Target, a carboxypeptidase regulatory-like domain-containing protein from Xanthomonadales: MLHRRRLATLLLCSVLGAGSAHAQSSTLIGTTSDASTHEPLAGVRMTARGANGGTPTTVATDSSGNYRLTDLAPGTYTLQWDKPGYFTFVRADVQVRPNRTLRVNTELLPMAQSD

Starting nanobody: EVQLVESGGGLVQAGGFLRLSCELRGSTLSSGFTAWFRQAPGKEREFVAGMGSGSYYTEFVKGRFTISRDNAKSTVYLQMSSLKPEDTAIYFCARSPSSAVGFGPSSFDYWGRGTQVTVSS

Modelled complex:
């Protein structure tokens, strides 16, 4: 009565690289327009600052007033829009979810022509 | 019915900090636009910062002032840092029940009495 136990070596196939952080594709898009004329605004600089630090990311609107900011880490952001001759606009507490596209459309007010 | 009560003004040295408060009474913050204006002696009242769905800032306060709110207290704040003598003025809270339509004084229906901010050199 001699039965040798077969050692079943469980080969753990660690394919852990398939879900890497570089697959994070959270995206922020939108349009920016003049609040009084509703015309699209080119050359508006939009800056995204994460609540947990890191270098702020900046993009600019195109000739149709569109901007696109890719490869954002999920988290809470403060967004800022700047254009010469316009009041700076800020959105705090913007939630960016993993692997989602968030649209934020804004209107900028020209600095006072009236007093 | 609707009342705005400013507080938090005072005398501070250049480079100092102040937080102004504007308490809204008789309404809620959720559906309107609340702004801070200032008026220095001999000058017109000028927009500083405002808050509705987002925040607007005039260029001369760039990065030094932050507007915020606490809806539970019906209060809007202006956090002022790196204060300069040029910031000396009476600061007024103003409110429009609708979304912002413009940042001139005539665009606002309700005004507080103002709070004095004096920045010494």
């Amino acid at each position: 009565m001699l039965h040798r136990r077969r050692l079943a070596t469980l080969l753990l196939c660690s394919v852990l690289g398939a879900g890497s952080a570089h697959a994070q594709s959270s995206t922020l898009i939108g349009t920016t327009s003049d609040a009084s004329t509703h015309e699209p605004l080119a050359g508006v600089r939009m800056t995204a600052r994460g609540a947990n630090g890191g270098t702020p990311t900046t993009v600019a609107t195109d000739s149709s007033g569109n901007y696109r900011l890719t490869d954002l880490a999920p988290g809470t952001y403060t967004l800022q829009w700047d254009k010469p001759g316009y009041f700076t606009f800020v959105r705090a507490d913007v939630q960016v979810r993993p692997n989602r596209t968030l649209r934020v459309n804004t209107e900028l007010l020209p600095m006072a022509q009236s007093d | 019915e609707v009342q705005l009560v400013e507080s938090g003004g005072g005398l501070v040295q250049a480079g100092g900090f102040l937080r102004l408060s504007c308490e809204l009474r008789g309404s809620t913050l959720s559906s309107g636009f609340t702004a801070w204006f200032r008026q220095a002696p001999g000058k017109e009242r000028e927009f500083v910062a405002g808050m509705g769905s987002g925040s607007y800032y005039t260029e001369f306060v760039k990065g030094r002032f932050t507007i915020s709110r606490d809806n539970a207290k019906s209060t809007v704040y202006l956090q002022m840092s790196s204060l300069k003598p040029e910031d000396t003025a009476i600061y007024f809270c103003a409110r429009s029940p609708s979304s912002a339509v413009g940042f001139g004084p005539s665009s606002f229906d309700y005004w507080g009495r103002g709070t004095q901010v004096t920045v010494s050199s």

The site was a target strand bearing Thr88, Phe89 and Val90, together with nearby Phe87, Glu107, Leu109 and Met111. The nanobody, numbered sequentially along its chain, met it through residues 55 to 59 of the CDR2 loop, framework Phe47 and CDR3 Phe103. All structures and shifts in binding were computed, and none was checked by experiment. Each mutant was built from and compared with the template, the best design up to that point.

## Mutant 1: Ser55Arg

Ser55Arg weakened predicted binding. Ser55, in CDR2, had made a main-chain hydrogen bond with target Val90. Arginine retained the necessary backbone atoms, yet the complex could not be modelled reliably, suggesting that its long side chain interfered.

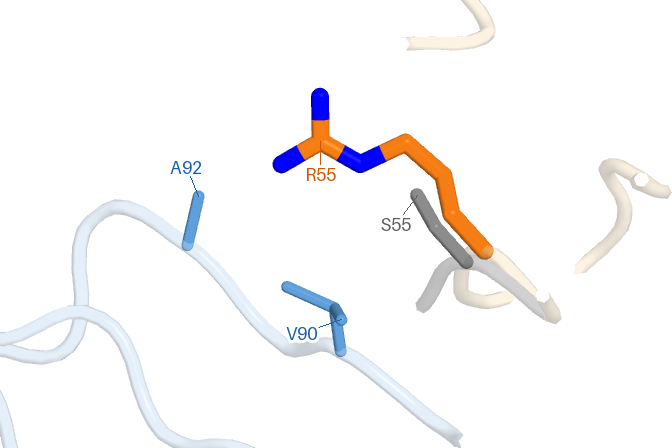
Ser55Arg near target Val90 and Ala92, with the old side chain gray, the new one orange and target residues blue. Dashes in these pictures mark polar contacts in a single prediction; a bond that most other predictions lack is treated as absent in the text.

## Mutant 2: Ser55Asp

Ser55Asp was disfavored by the calculation. The template's pairing with target Val90 gave way to an uncertain arrangement. Since both charges had fared poorly, added bulk was a plausible common cause.

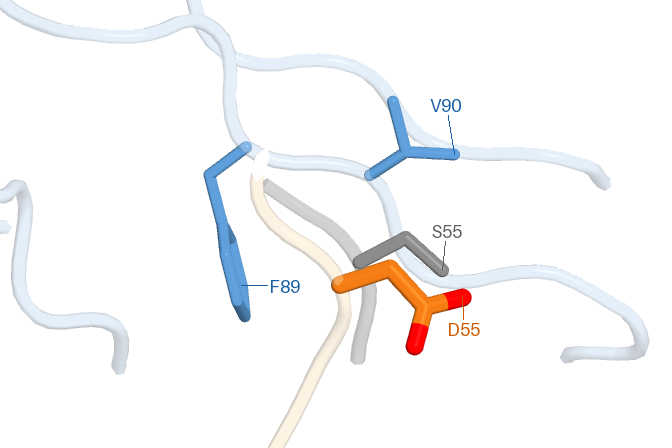
Ser55Asp beside target Phe89 and Val90.

## Mutant 3: Ser55Trp and Phe103Leu

Together, Ser55Trp and Phe103Leu gave a large predicted loss. One put a bulky ring beside the bond to target Val90; the other removed a ring that lay against target Phe87 and Leu109. No dependable complex emerged, and their effects could not be separated.

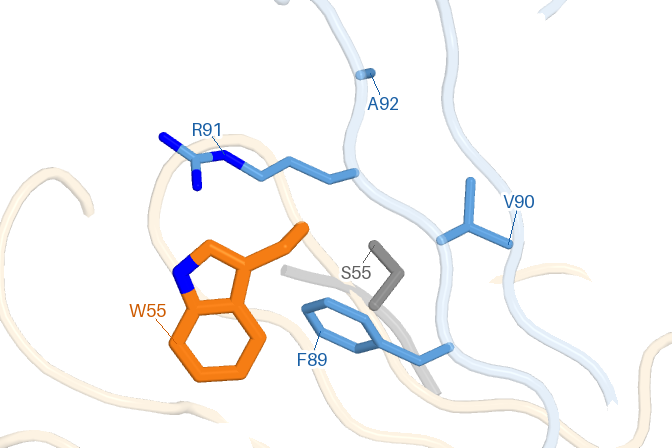
Ser55Trp with target Phe89, Val90, Arg91 and Ala92.

## Mutant 4: Tyr56Met

Tyr56Met was predicted to be severely damaging. The CDR2 tyrosine had rested against target Phe87, Phe89 and Leu109 and hydrogen-bonded to the backbone of target Glu107. Methionine, though hydrophobic, lacked both ring and hydroxyl, and the nanobody's placement became uncertain.

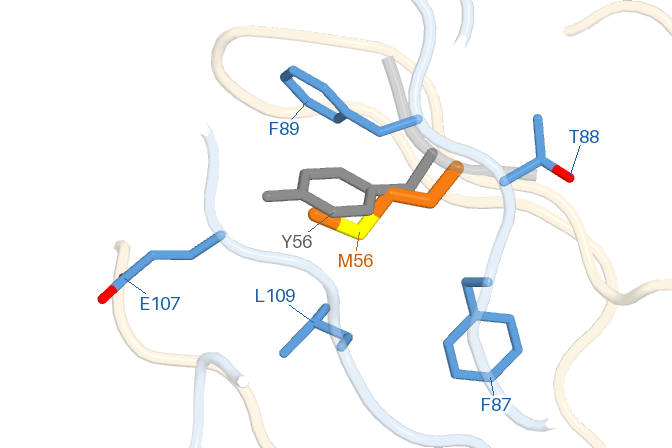
Tyr56Met among target Phe87, Phe89, Glu107 and Leu109.

## Mutant 5: Tyr57Val and Glu59Gln

With Tyr57Val and Glu59Gln, predicted binding was much weaker. In CDR2, Tyr57 had paired its backbone with target Thr88 and leaned on target Val90, while Glu59 touched target Met111. The mutant had no reliable geometry, and either change could have been responsible.

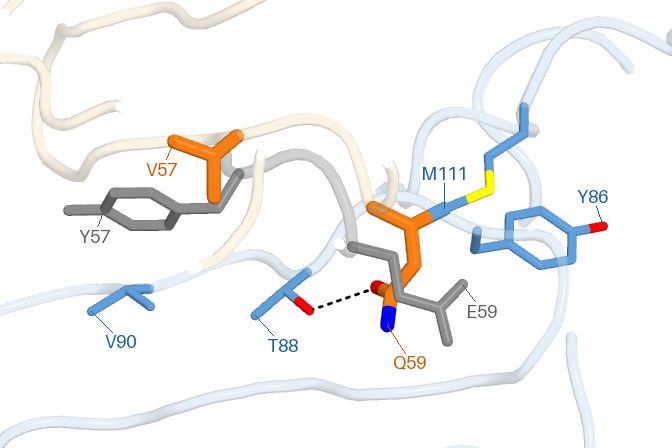
Tyr57Val and Glu59Gln with target Tyr86, Thr88, Val90 and Met111.

## Mutant 6: Tyr56Gly

The calculation strongly disfavored Tyr56Gly. Glycine removed the whole side chain that had covered target Phe87, Phe89 and Leu109, and it loosened the backbone. Either effect might explain why no well-defined complex was found.

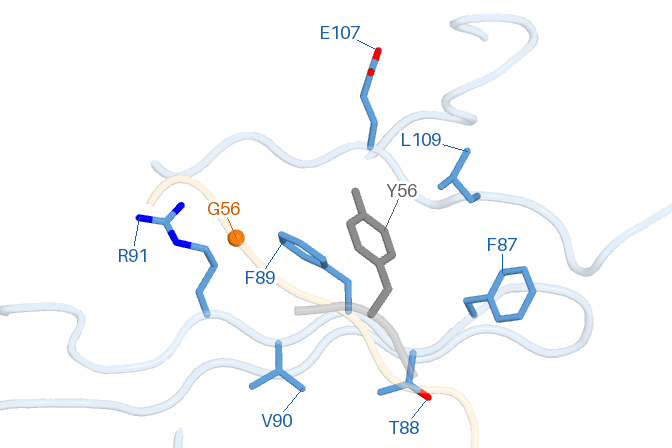
Tyr56Gly overlaid on the template's pose, near target Phe87, Phe89, Glu107 and Leu109.

## Mutant 7: Tyr57Lys

A large predicted loss followed Tyr57Lys. A flexible, charged chain was probably a poor substitute for tyrosine against hydrophobic target Val90. The model was too uncertain to show whether the backbone bond to target Thr88 survived.

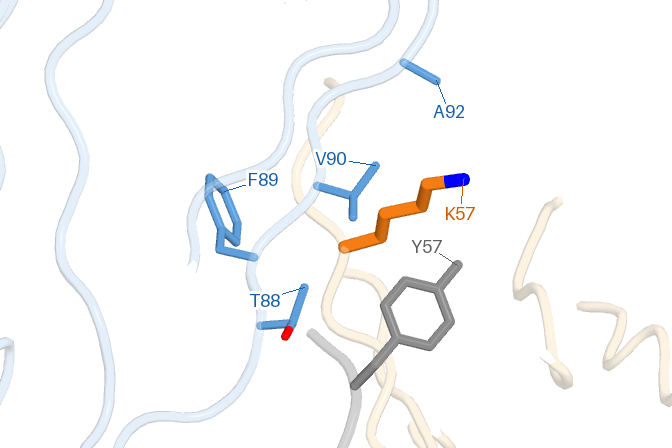
Tyr57Lys superimposed on the template's pose, beside target Thr88 and Val90.

## Mutant 8: Tyr56Leu and Phe103Glu

The combination of Tyr56Leu and Phe103Glu was predicted to be highly damaging. Both original rings had contacted target Phe87 and Leu109, and without them the nanobody could not be placed with confidence. The share due to each change was unknown.

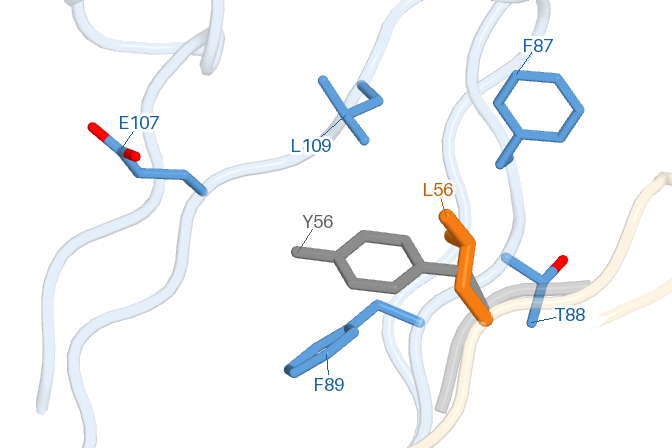
Tyr56Leu laid onto the template's pose, with target Phe87, Phe89, Glu107 and Leu109.

## Mutant 9: Ser55His

Ser55His made predicted binding far weaker and left the binding mode unresolved. Like the earlier replacements, histidine was larger than serine, which again suggested little room where the nanobody's backbone met target Val90.

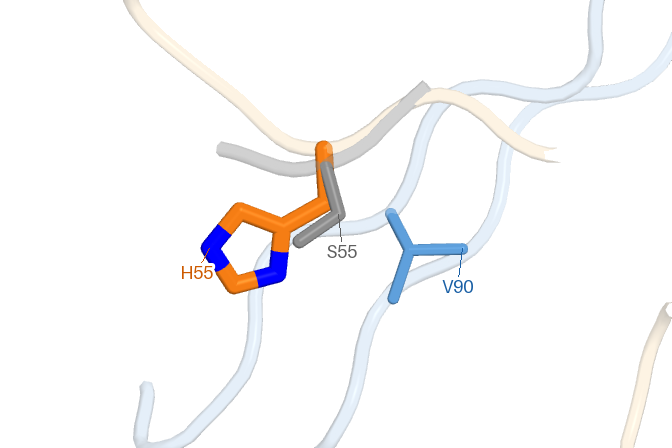
Ser55His next to target Val90.

## Mutant 10: Tyr57Leu

Tyr57Leu was heavily disfavored by the calculation. Leucine might have been expected to replace tyrosine against target Val90, but no trustworthy complex resulted. Hydrophobic character alone appeared insufficient.

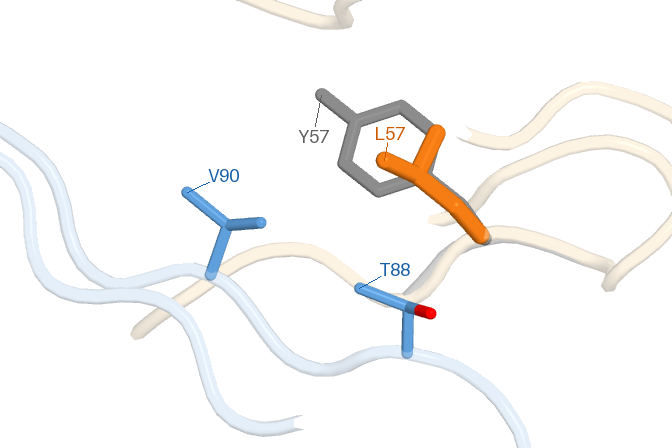
Tyr57Leu with target Thr88 and Val90.

## Mutant 11: Tyr57Phe

Tyr57Phe also brought a large predicted loss, with no settled placement. Only the hydroxyl had been removed. Because tyrosine's hydrogen bond to target Thr88 used its backbone, and its ring was retained for target Val90, the contacts did not explain this result.

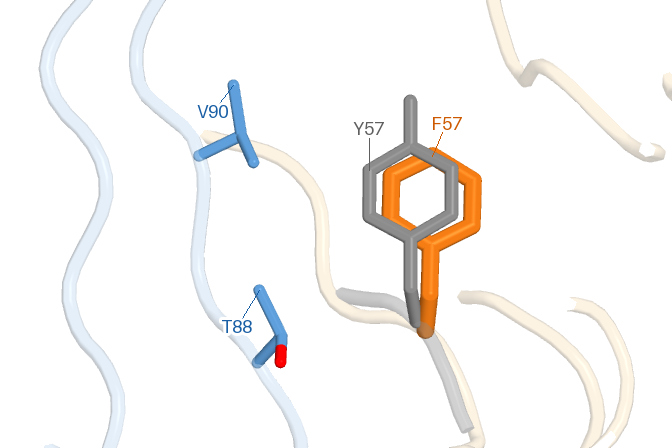
Tyr57Phe beside target Thr88 and Val90.

## Mutant 12: Ser55Gly

Ser55Gly was predicted to be advantageous and became the template. Glycine kept the main-chain bond to target Val90. Elsewhere, nanobody Phe33 gained contact with target Leu109, while Phe103 left that residue and reached target Met111 and Gln113. Removing the side chain may have eased a close backbone approach, consistent with the losses from larger residues.

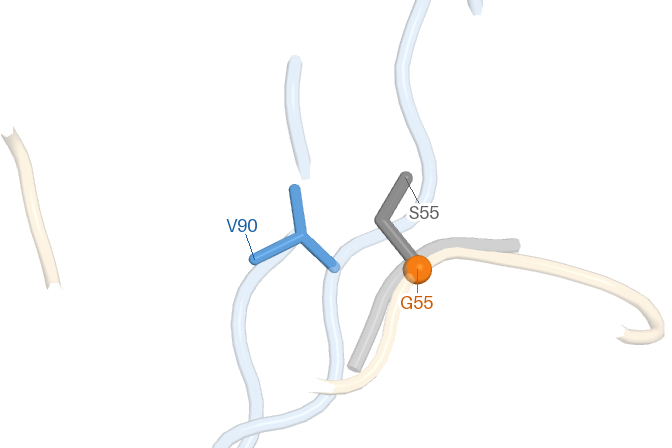
Ser55Gly next to target Val90.

## Mutant 13: Tyr57Arg

Predicted binding fell sharply with Tyr57Arg. The new template still had tyrosine paired with target Thr88 and resting on target Val90. Arginine's flat, charged end apparently could not stand in for the ring, and the interface was left undefined.

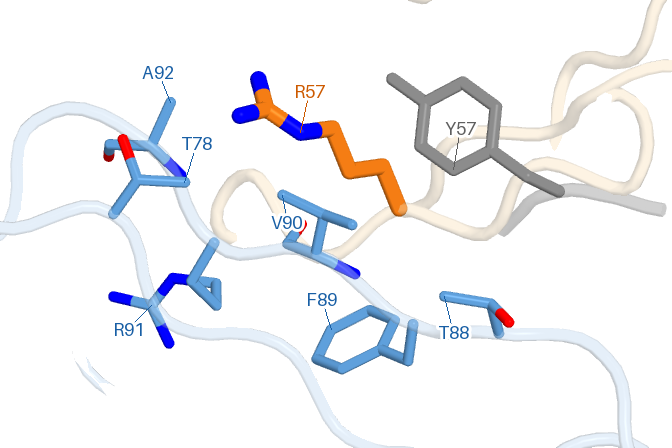
Tyr57Arg overlaid on the template's pose, near target Thr88, Val90 and Ala92.

## Mutant 14: Tyr57Trp

Tyr57Trp was predicted to be very damaging. Tryptophan offered a larger ring to target Val90 but yielded no convincing complex. As phenylalanine had also lost ground, the position seemed to need tyrosine specifically.

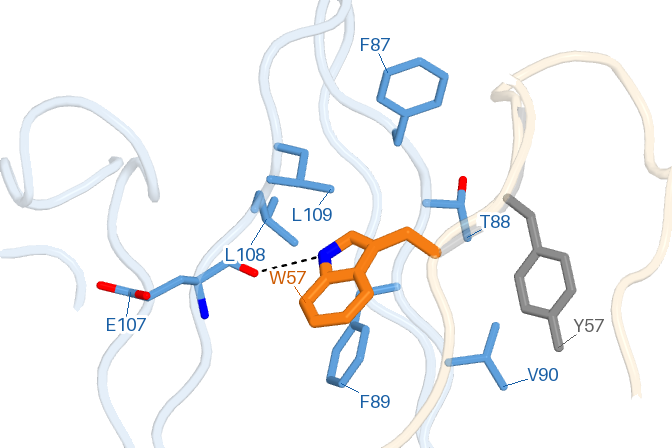
Tyr57Trp with target Thr88, Phe89 and Val90.

## Mutant 15: Tyr56Val

For Tyr56Val the predicted loss was large. In this template, Tyr56 lay against target Phe89, Leu108 and Leu109 and still bonded to the backbone of target Glu107. Valine was probably too short to span this patch, and the mutant's orientation was uncertain.

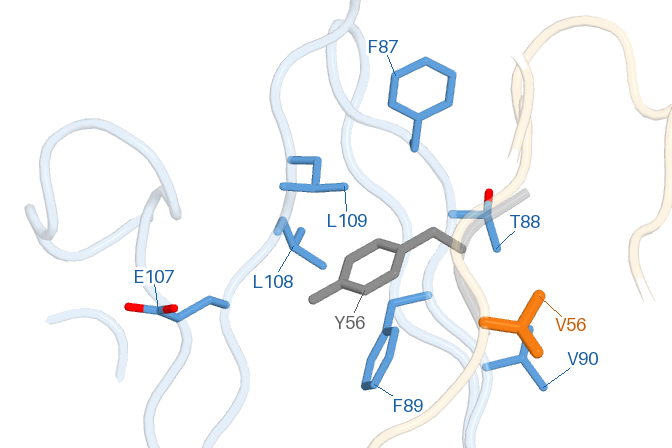
Tyr56Val among target Phe89, Glu107, Leu108 and Leu109.

## Mutant 16: Gly104Asn

The calculation favored Gly104Asn, which was carried forward. Neither residue at this CDR3 position made lasting contact with the target, and nanobody Phe33 lost its contact with target Leu109. The contacts did not account for the gain, although asparagine may have restrained the loop.

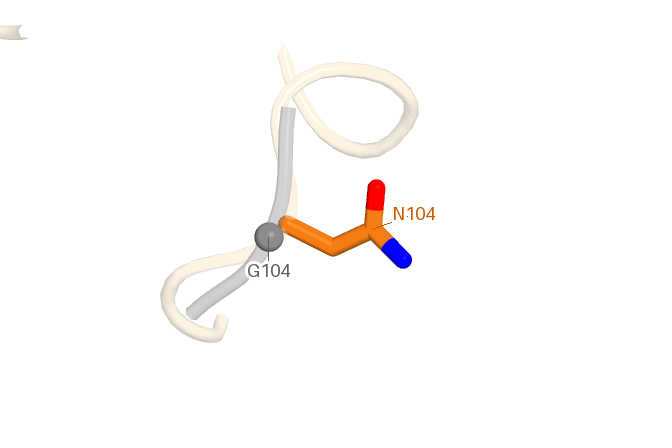
Gly104Asn, with no target residue close enough to be drawn.

## Mutant 17: Ala100Lys

Ala100Lys strengthened predicted binding and joined the template. This CDR3 position had no persistent target contact before or after the change, so the interface offered no direct explanation.

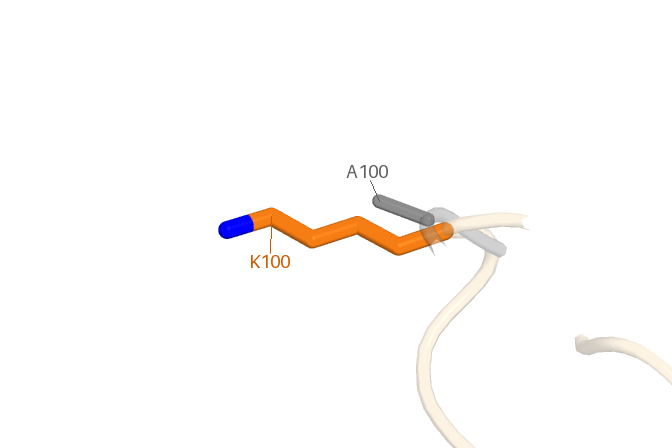
Ala100Lys, with no target residue near enough to appear.

## Mutant 18: Thr58Pro and Phe103Ser

Thr58Pro with Phe103Ser gave a predicted gain, and both were kept. In CDR2, proline preserved threonine's contact with target Phe87. Phe103 had by then touched target Phe87, Leu109, Met111, Ala112 and Gln113, whereas serine touched only Phe87. Proline may have stiffened CDR2, but neither change was tested alone, so neither could be credited.

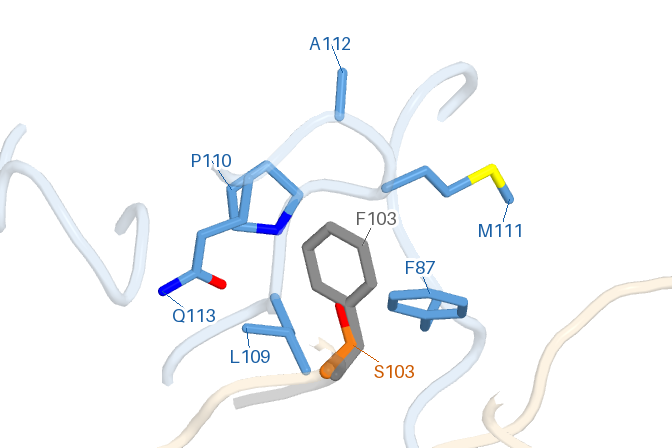
Phe103Ser with target Phe87, Leu109, Met111, Ala112 and Gln113.

## The resulting design

The best design carried Ser55Gly, Thr58Pro, Ala100Lys, Phe103Ser and Gly104Asn: EVQLVESGGGLVQAGGFLRLSCELRGSTLSSGFTAWFRQAPGKEREFVAGMGSGGYYPEFVKGRFTISRDNAKSTVYLQMSSLKPEDTAIYFCARSPSSKVGSNPSSFDYWGRGTQVTVSS

Its interface was modelled with confidence, and its predicted binding was far stronger than that of the starting nanobody.

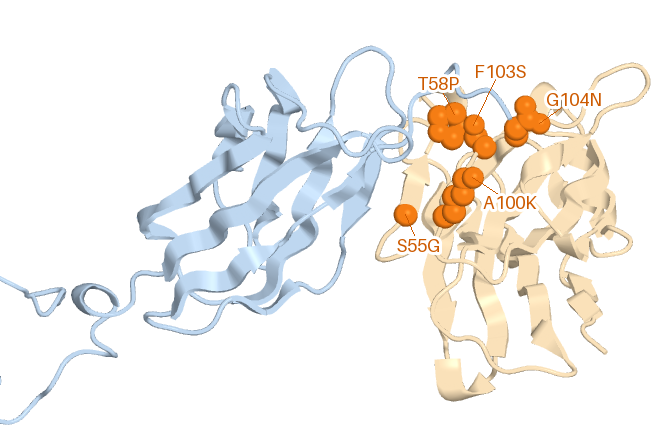
The whole final complex, with the target pale blue, the nanobody pale orange and side chains that differ from the start as orange spheres.

## What the target wanted

The predictions favored a CDR2 whose backbone paired with the target strand, Gly55 with target Val90 and Tyr57 with target Thr88, joined by a hydrogen bond from the backbone of nanobody Ser53 to target Arg91. Glycine suited position 55 best, and anything tried that was larger than serine was disfavored.

Tyrosine was preferred at both 56 and 57. Tyr56 covered target Phe89, Leu108 and Leu109 and bonded to the backbone of target Glu107, while Tyr57 rested on target Val90. Around this core, nanobody Phe47, Pro58 and Ser103 met target Phe87, and nanobody Val101 met target Leu109. Position 103 did not need a ring, at least alongside Pro58, and Lys100 and Asn104 were favored without steady target contact.

The changes to avoid, according to the calculations, were added bulk at 55, glycine or aliphatic residues at 56, and every replacement tried at 57, even phenylalanine.